# Substitutions in a minibinder against an Aspergillus thioredoxin-like protein

The target, a thioredoxin-like protein from Aspergillus or possibly one domain of it: MPCIPIEDPDQFQDLIGRPEPTIIHFFDGESGDPGPELGLLLNEDHPGGETTTFCADMSAIDIGRDLGQLPMTVLYRDGEEVDDAEAGDMGKFLELCERATEE

The starting design, a 92-residue minibinder: SEEELQELKNAFGFAAYMIIRLVLKEEGKSPKEARKVFFKVEDAVEKQGLEKVMERKGLSEEQIEAFYKKSEKEQEEVRNLLLDFIEEARNQ

Modelled complex:
């Protein structure tokens, strides 16, 4: 199932507050480099498998949080960031996918 | 440098996952199985160093650089060598 774009801040808050793990890939659509991870997440056969994944264009949405360097991928659970992966760190990105299926 | 090594690992990682996924998909296997194979390949590369592993498979310094320039023709040659490496890792 391809990643689902997050379009408003209330959606973001609802998603990260869920008990199931949530993977969100954040990027800046105006920068023109969404990271290689987005291409994988847009594929129906993406590496997250059965985990629902999301993407957020930070040029289009204000979630009220300061994220560091973009693009990046974050694993959330129960409203908290569990871990994150910097852009292009494919191994760490896949580790997030694995952890999301284990919990 | 560590930064150059990290850039090589990032480019190698993306290509390696894509090749692993394509091979396993033809076998009817899941993305979870592709991640497990990828972690085995990653562990082998970390123990031996990416440049040393590629040199042991007969890749020249020029082919290693060409892999990261994303030339379609040169990437295909490196991808074929990666397929051999991935098969070796799967059998361990």
């Amino acid at each position: 199932m391809p990643c689902i774009p997050i379009e408003d801040p209330d959606q973001f808050q609802d998603l990260i507050g869920r008990p199931e793990p949530t993977i969100i890939h954040f990027f800046d659509g105006e920068s023109g480099d969404p990271g290689p991870e987005l291409g994988l997440l847009l594929n129906e056969d993406h590496p997250g498998g059965e985990t629902t994944t999301f993407c957020a264009d930070m040029s289009a949405i204000d979630i009220g949080r300061d994220l560091g360097q973009l693009p990046m991928t974050v694993l959330y659970r129960d409203g908290e960031e569990v871990d994150d992966a910097e852009a292009g760190d494919m191994g760490k990105f896949l580790e997030l996918c694995e952890r999301a299926t284990e919990e | 440098s560590e930064e150059e090594l990290q850039e090589l690992k990032n480019a190698f990682g993306f290509a390696a996952y894509m090749i692993i996924r394509l091979v396993l998909k033809e076998e009817g296997k899941s993305p979870k199985e592709a991640r497990k194979v990828f972690f085995k390949v990653e562990d082998a590369v970390e123990k031996q160093g990416l440049e040393k592993v590629m040199e042991r498979k007969g890749l020249s310094e020029e082919q290693i650089e060409a892999f990261y320039k994303k030339s379609e023709k040169e990437q295909e040659e490196v991808r074929n060598l990666l397929l051999d490496f991935i098969e070796e890792a799967r059998n361990q």

The site has a hydrophobic center formed by target Pro36, Leu40, Met90 and Leu94. Around it lie a loop carrying target Asp45, His46 and Pro47, a second loop at target Gly88, and the acidic helix residues Glu95 and Glu98 of the target. The binder meets this surface with helices 1 and 2.

All structures and binding effects described here are computed, not measured. Each step modifies the parent sequence, meaning the best design so far, and is compared with it. Residues belong to the binder unless identified as the target's.

## Step 1: Asn10→Leu and Arg21→His

Both substitutions fall in helix 1, where Asn10 rests against target Gly88 and Arg21 forms a salt bridge with target Asp45. The variant is a much poorer predicted binder and cannot be placed reliably on the target. Histidine, shorter and usually uncharged, probably cannot sustain the salt bridge, although either change could be responsible.

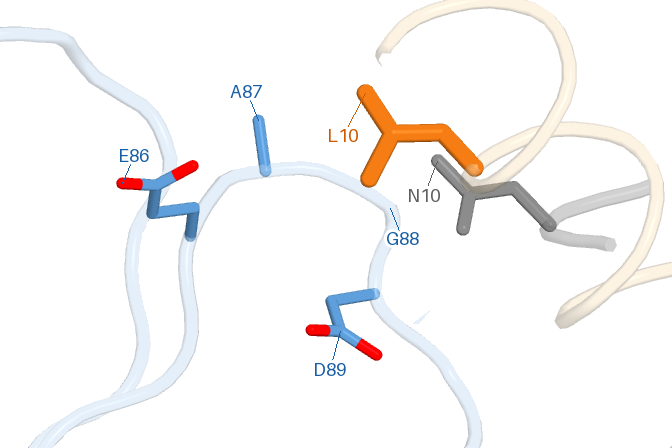
Asn10→Leu, with the old side chain in gray, the new one in orange, and target Glu86, Ala87, Gly88 and Asp89 in blue. Throughout, dashed lines are the polar contacts of just the one model drawn; the text goes by what most predictions agree on, which may be fewer bonds.

## Step 2: Arg21→Gln and Phe39→Pro

Arg21 pairs with target Asp45, while Phe39 in helix 2 lies against target Leu94, Glu95 and Glu98. The modelled interaction gets much weaker, and no dependable binding mode emerges. Glutamine removes a positive charge and proline tends to disrupt helices, so both are plausible causes.

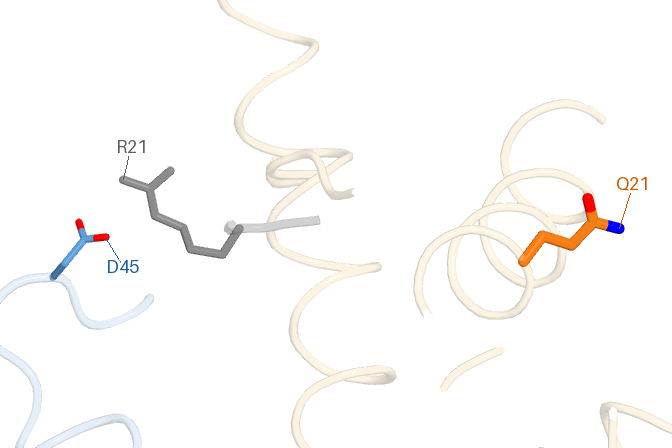
Arg21→Gln beside target Asp45, with the variant superimposed on the parent's pose.

## Step 3: Gly13→Arg

Gly13 in helix 1 only grazes target Met90. Arginine here is predicted to be deleterious, and the binder's placement becomes uncertain. A long, charged side chain may be hard to accommodate beside the hydrophobic center.

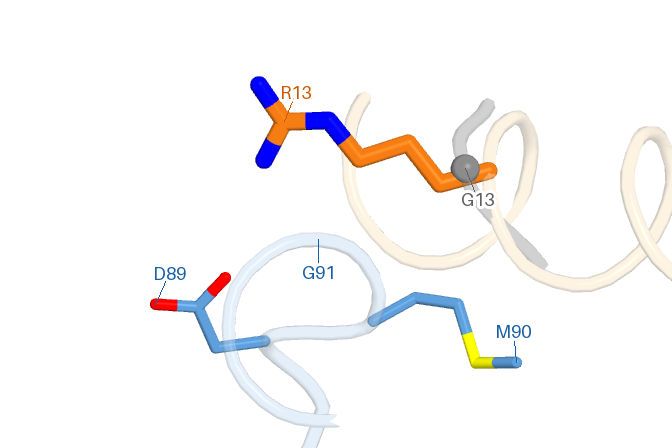
Gly13→Arg near target Asp89, Met90 and Gly91.

## Step 4: Arg21→Gln

This time the salt-bridge partner of target Asp45 is replaced alone. The variant underperforms badly in silico, with no reliable bound arrangement. Glutamine can form hydrogen bonds but is neutral and shorter, which suggests that arginine's charge and reach matter. This substitution therefore suffices for a large loss without the proline of step 2.

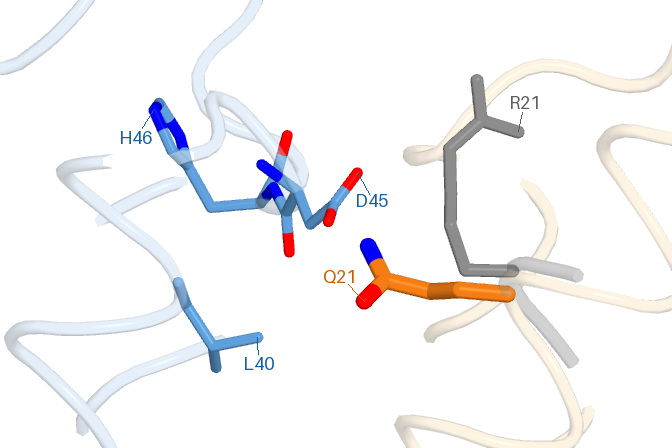
Arg21→Gln with target Leu40, Asp45 and His46.

## Step 5: Phe39→Arg

The ring of Phe39 touches target Leu94 and two acidic residues, target Glu95 and Glu98. With arginine in its place, the design is a much better predicted binder. Arg39 makes no persistent target contact, while Asn10 gains a hydrogen bond to the backbone of target Ala87.

These contacts do not fully explain so large a gain. A positive charge may simply suit the acidic surroundings better than an aromatic ring does. Phe39→Arg is carried forward in the parent sequence.

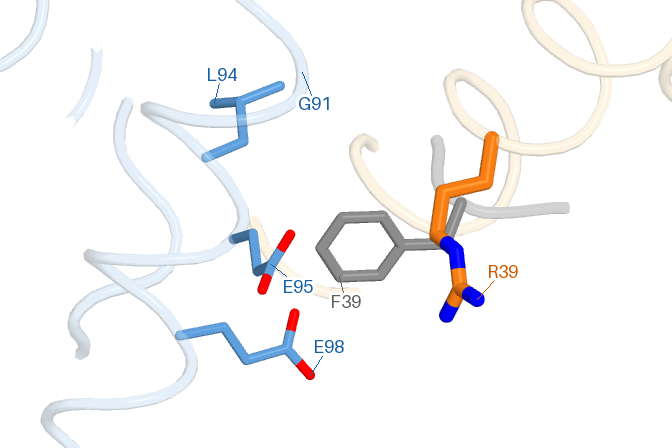
Phe39→Arg with target Gly91, Leu94, Glu95 and Glu98.

## Step 6: Phe38→Leu

In the new parent sequence, Phe38 of helix 2 sits on target Met90 and Leu94. Leucine is expected to hurt severely, and the complex is no longer well defined. It is hydrophobic too, but probably cannot cover this patch as the broader ring does.

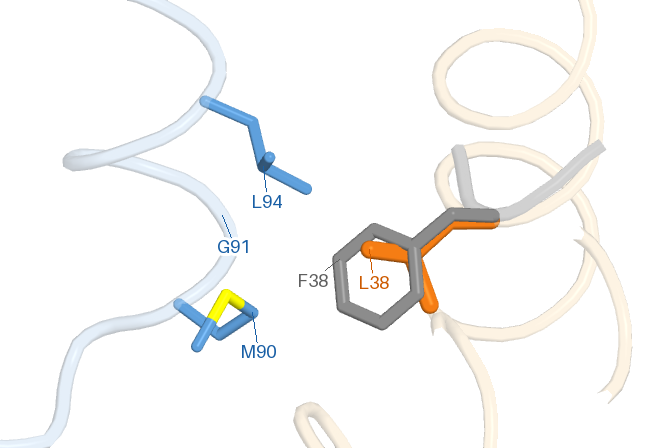
Phe38→Leu with target Met90, Gly91 and Leu94.

## Step 7: Arg35→Gln and Glu42→Tyr

In helix 2, Arg35 runs along target Leu94, Glu95 and Glu98, forming a salt bridge with the last, and Glu42 just reaches target Gly91. Together the substitutions are predicted to be strongly deleterious, leaving no trustworthy pose. Loss of the charge pair or the added bulk of tyrosine could each contribute.

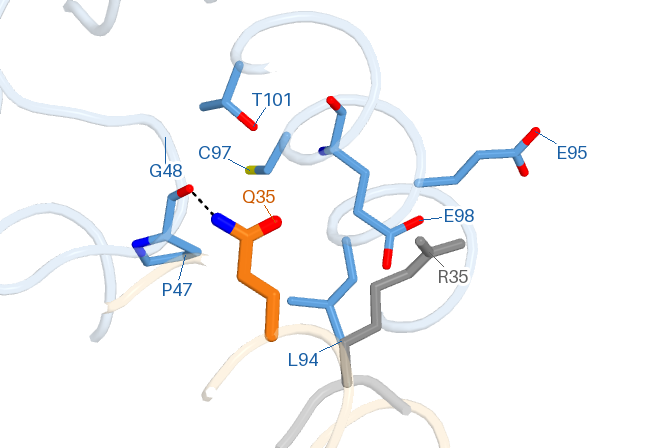
Arg35→Gln with target residues including Pro47, Leu94, Glu95 and Glu98.

## Step 8: Lys32→Phe

Lys32 in helix 2 contacts target Pro47, Glu98 and Thr101, and forms a hydrogen bond with that threonine. The modelled interaction gets far weaker with phenylalanine. The ring touches the same residues plus target Gly48, but the hydrogen bond disappears, as does the one between Asn10 and target Ala87. Packing apparently cannot replace a charged donor at this polar edge.

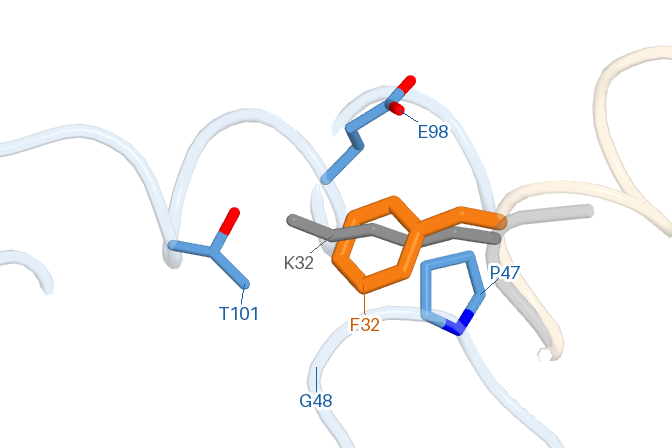
Lys32→Phe with target Pro47, Gly48, Glu98 and Thr101.

## Step 9: Lys32→Arg

The lysine beside target Pro47, Glu98 and Thr101 now becomes another basic residue. The result is a poorer predicted binder, though less so than with phenylalanine. Arg32 still touches target Pro47, bonds to target Thr101 and adds a salt bridge with target Glu50. However, it no longer rests on target Glu98, and Asn10 loses its bond to target Ala87. Lysine's shape, as well as its charge, seems to matter.

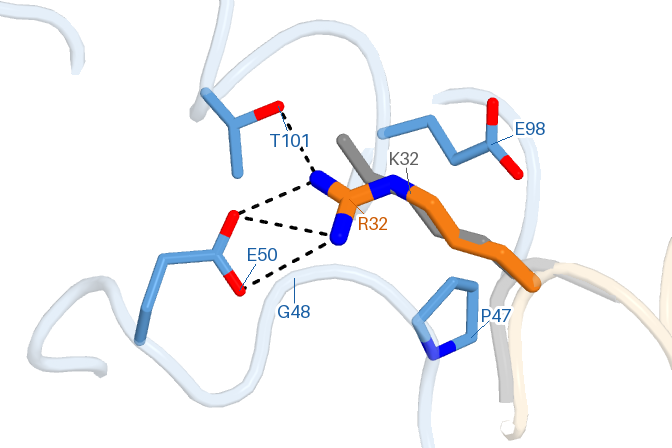
Lys32→Arg with target Pro47, Gly48, Glu50, Glu98 and Thr101.

## Step 10: Gly13→Asn and Leu22→Gln

In helix 1, Gly13 lightly touches target Met90, and Leu22 has no consistent target contact. The double variant outperforms the parent sequence in silico. Asn13 remains marginal to the interface and Gln22 stays out of it. Elsewhere, Phe14 gains contact with target Leu40, loop residue Lys69 forms a salt bridge with target Asp33, and Asn10 loses its bond to target Ala87.

The benefit may come indirectly, through the way the binder is seated, and cannot be assigned to either substitution alone. Both join Arg39 in the parent sequence.

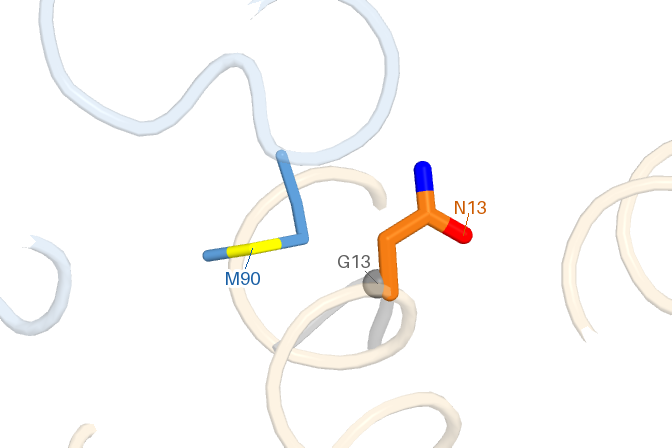
Gly13→Asn near target Met90.

## Step 11: Asn10→Gln and Phe38→Leu

Asn10 lies against target Gly88, and Phe38 now covers target Met90, Gly91 and Leu94. This pair of substitutions is expected to hurt greatly. Gln10 keeps its contact, but Leu38 only skims target Met90 and Leu94. Among other rearrangements, Lys32 loses target Pro47 and Thr101. Since Phe38→Leu alone causes a large loss in step 6, poor filling of the patch is the likely explanation.

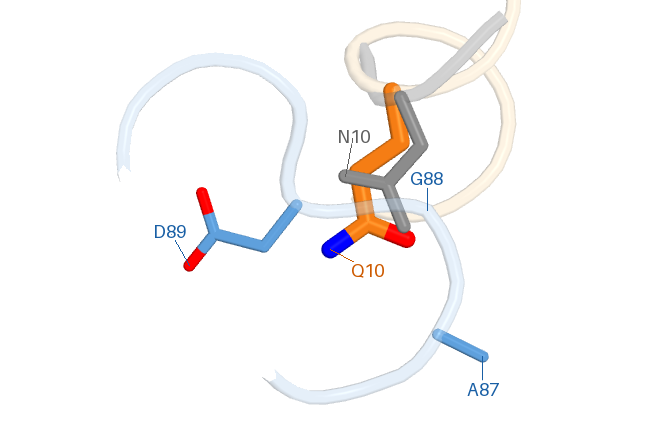
Asn10→Gln with target Ala87, Gly88 and Asp89.

## Step 12: Tyr17→Ile

Tyr17 in helix 1 nestles against target Leu40 and Leu94 and forms a hydrogen bond with the backbone of target Asp45. Isoleucine makes a far poorer predicted binder, whose position on the target is unresolved. The short, branched side chain presumably lacks the reach of the ring, and it has no hydroxyl for bonding.

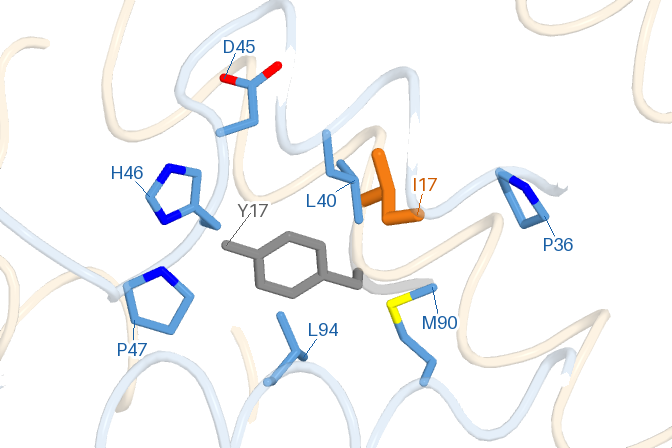
Tyr17→Ile, superimposed on the parent's pose, with target residues including Leu40, Asp45 and Leu94.

## Step 13: Glu42→Tyr

Glu42, which only brushes target Gly91, is now replaced on its own. The change is predicted to be strongly deleterious. Tyr42 finds no stable partner, the binder shifts, and Lys69 loses its salt bridge with target Asp33. The local contacts do not explain the shift, but it suggests that even a peripheral residue can influence the whole arrangement.

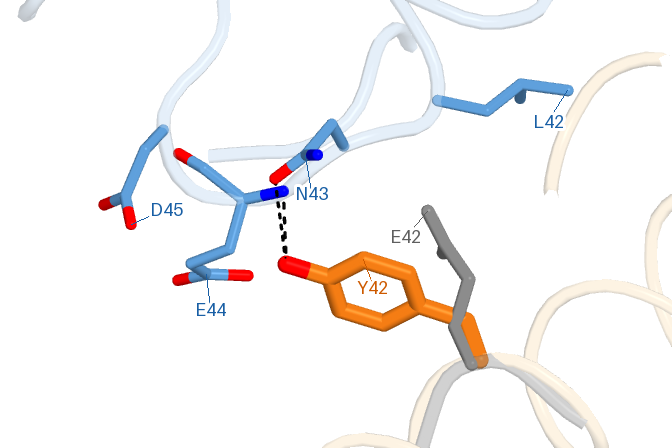
Glu42→Tyr, with the parent binder superimposed on the new pose and target Leu42, Asn43, Glu44 and Asp45 shown.

## Step 14: Asn13→Phe and Pro31→Arg

Asn13 lies at the fringe of target Met90, while Pro31 in helix 2 fits against target Asp45, His46 and Pro47. The variant underperforms by a wide margin in silico.

Phe13 adds little contact. Arg31 bonds to the backbone of target Glu44 and His46, and Arg39 pairs with target Glu98, but Phe14 leaves target Leu40 and Lys32 loses its packing against target Pro47 and Glu98. Either larger side chain may disturb the existing fit more than the new bonds can repay.

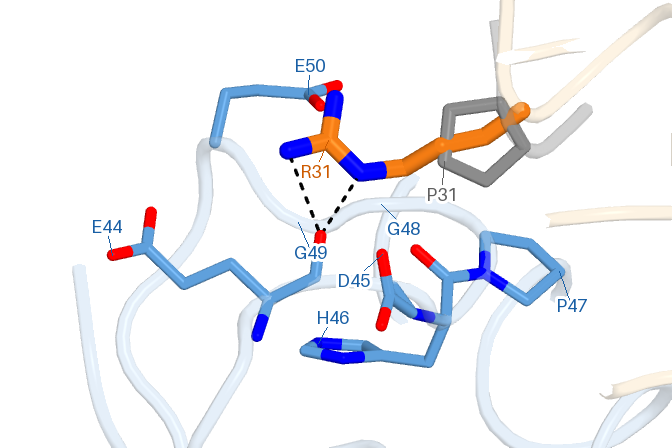
Pro31→Arg beside the target segment from Glu44 to Glu50.

## Step 15: Asn10→Gln and Tyr17→Trp

Asn10 touches target Gly88, and Tyr17 spans target Leu40 and Leu94 while bonding to the backbone of target Asp45. The modelled interaction gets much weaker. Both new residues preserve those contacts, and Trp17 also reaches target Pro47. Yet Pro31 loses target Asp45, and Lys32 loses target Pro47 and Thr101. The larger ring may push helix 2 away, although a contribution from Gln10 cannot be excluded.

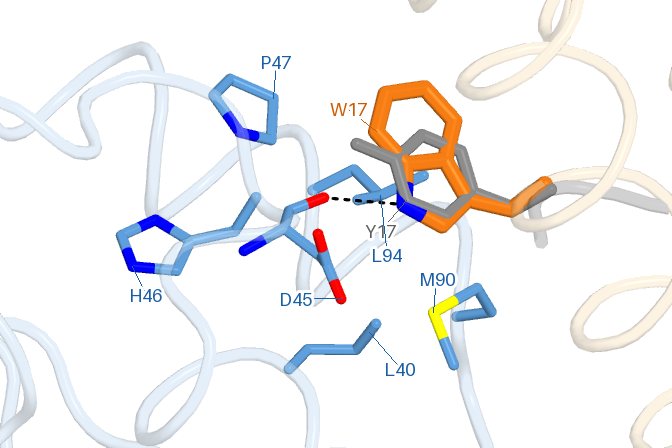
Tyr17→Trp with target residues including Leu40, Asp45, Pro47 and Leu94.

## Step 16: Ala66→Asn

Ala66 sits in a loop and has no lasting contact with the target. Asparagine is predicted to be roughly neutral. It also makes no lasting contact, which probably explains the tolerance, although Met18 no longer touches target Leu40. The parent sequence keeps alanine.

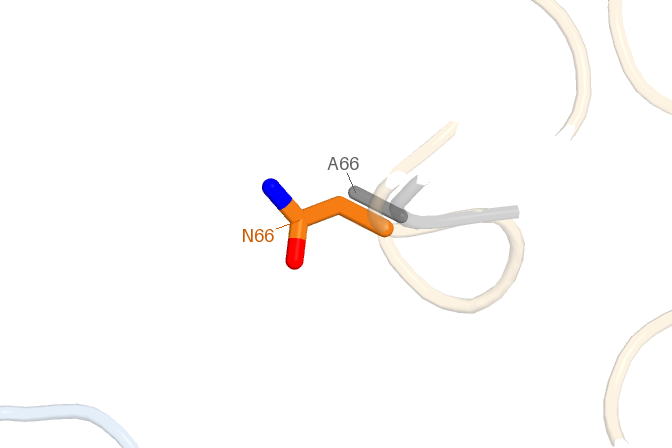
Ala66→Asn, with no target residue close enough to be drawn.

## Step 17: Asn10→Gly and Arg35→Gln

Asn10 adjoins target Gly88, and Arg35 lies along target Leu94 and Glu95 while pairing with target Glu98. These substitutions are expected to hurt. Gly10 scarcely reaches the target, and Gln35 touches target Leu94 and bonds to its backbone. Arg39 takes over the salt bridge, but Phe14 and Met18 both lose target Leu40. The substitute charge pair may compensate only in part, and glycine may loosen helix 1; the two effects are not separated.

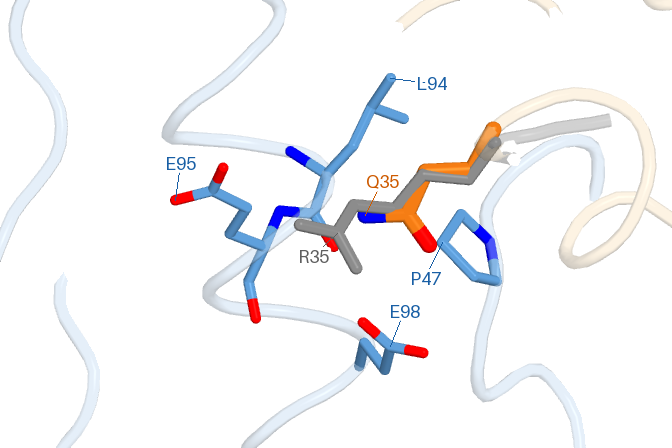
Arg35→Gln with target Pro47, Leu94, Glu95 and Glu98.

## Step 18: Asn10→His and Arg21→Asn

Asn10 meets target Gly88, and Arg21 forms its salt bridge with target Asp45. The variant is a poorer predicted binder. His10 bonds to the backbone of target Gly88 and touches target Asp89. Asn21 makes a hydrogen bond to target Asp45, which also gains Lys25 as a charged partner, while Met18 and Lys32 lose contacts. In light of step 4, removal of arginine is the likelier cause, though histidine is not tested alone.

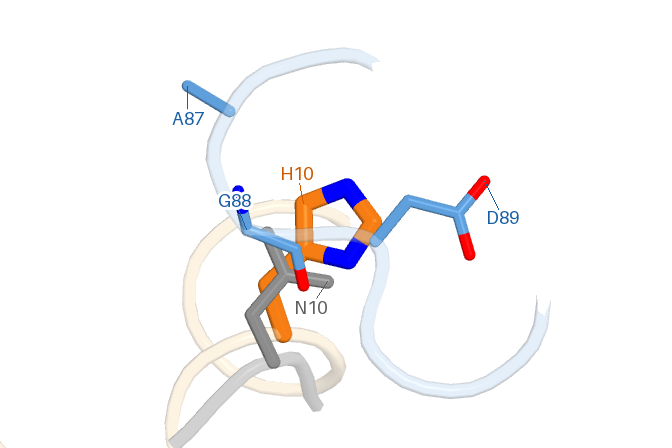
Asn10→His with target Ala87, Gly88 and Asp89.

## Step 19: Arg21→Asp

Arg21, which lies against target Asp45 and pairs with its charge, becomes aspartate. The design underperforms heavily in silico. Asp21 makes no sustained target contact, Tyr17 loses its bond to the backbone of target Asp45, and Pro31 parts from target Pro47. Repulsion between the two carboxylates probably unsettles the contacts along this loop.

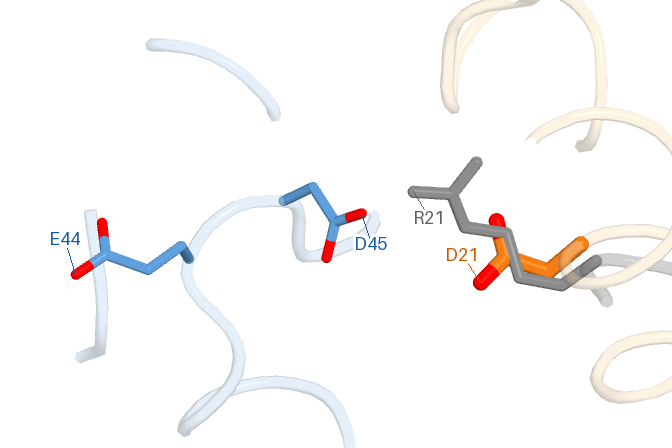
Arg21→Asp near target Glu44 and Asp45.

## The final design: Gly13→Asn, Leu22→Gln and Phe39→Arg

The best design overall is the one from step 10: SEEELQELKNAFNFAAYMIIRQVLKEEGKSPKEARKVFRKVEDAVEKQGLEKVMERKGLSEEQIEAFYKKSEKEQEEVRNLLLDFIEEARNQ

It is a much better predicted binder than the starting design, and its interface is modelled with confidence. None of its three substitutions makes a substantial direct contact with the target.

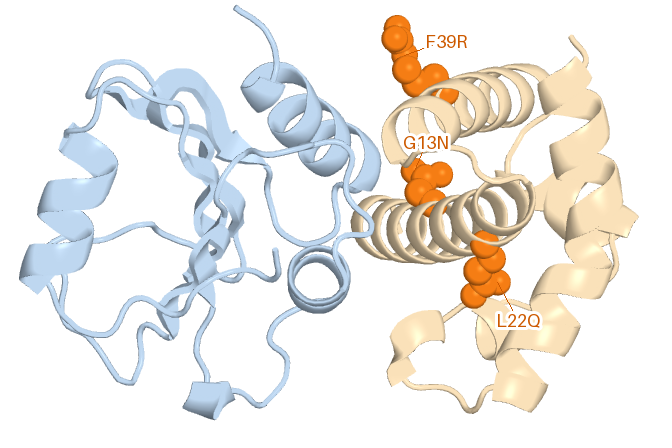
The final complex, with the target in pale blue, the binder in pale orange, and the substituted side chains Asn13, Gln22 and Arg39 as orange spheres.

## What this target wants from a binder

At the center, the predictions favor closely fitted hydrophobic side chains. Phe14, Tyr17, Met18 and Phe38 together cover target Pro36, Leu40, Met90 and Leu94, although Phe14 and Met18 are never varied. Tyrosine is preferred at position 17 and phenylalanine at 38. Smaller aliphatic residues fare poorly at both, as does tryptophan at 17 in combination with Gln10.

Around this center, the predictions favor positive charges facing the acidic rim. Arg21 opposite target Asp45 is the best supported, since every variant that replaces it underperforms. Position 32 prefers lysine, even over arginine, beside target Glu98 and Thr101. Arg35 pairs with target Glu98 and compact Pro31 fits against target residues 45 to 47, though neither is changed in isolation. Loop residues Tyr68 and Lys69 extend the interface to target Asp33.

At the periphery, the predictions favor arginine over phenylalanine at 39, Asn13 together with Gln22, and glutamate over tyrosine at 42. No variant that replaces Asn10 does better, but each carries a second substitution. The changes to avoid are a neutral or acidic residue at 21, an aromatic ring at 32 or 42, loss of the ring at 17 or 38, and probably a large side chain at 13 or proline at 39. A new hydrogen bond or salt bridge is not enough to improve predicted binding, and has to be weighed against the contacts lost elsewhere.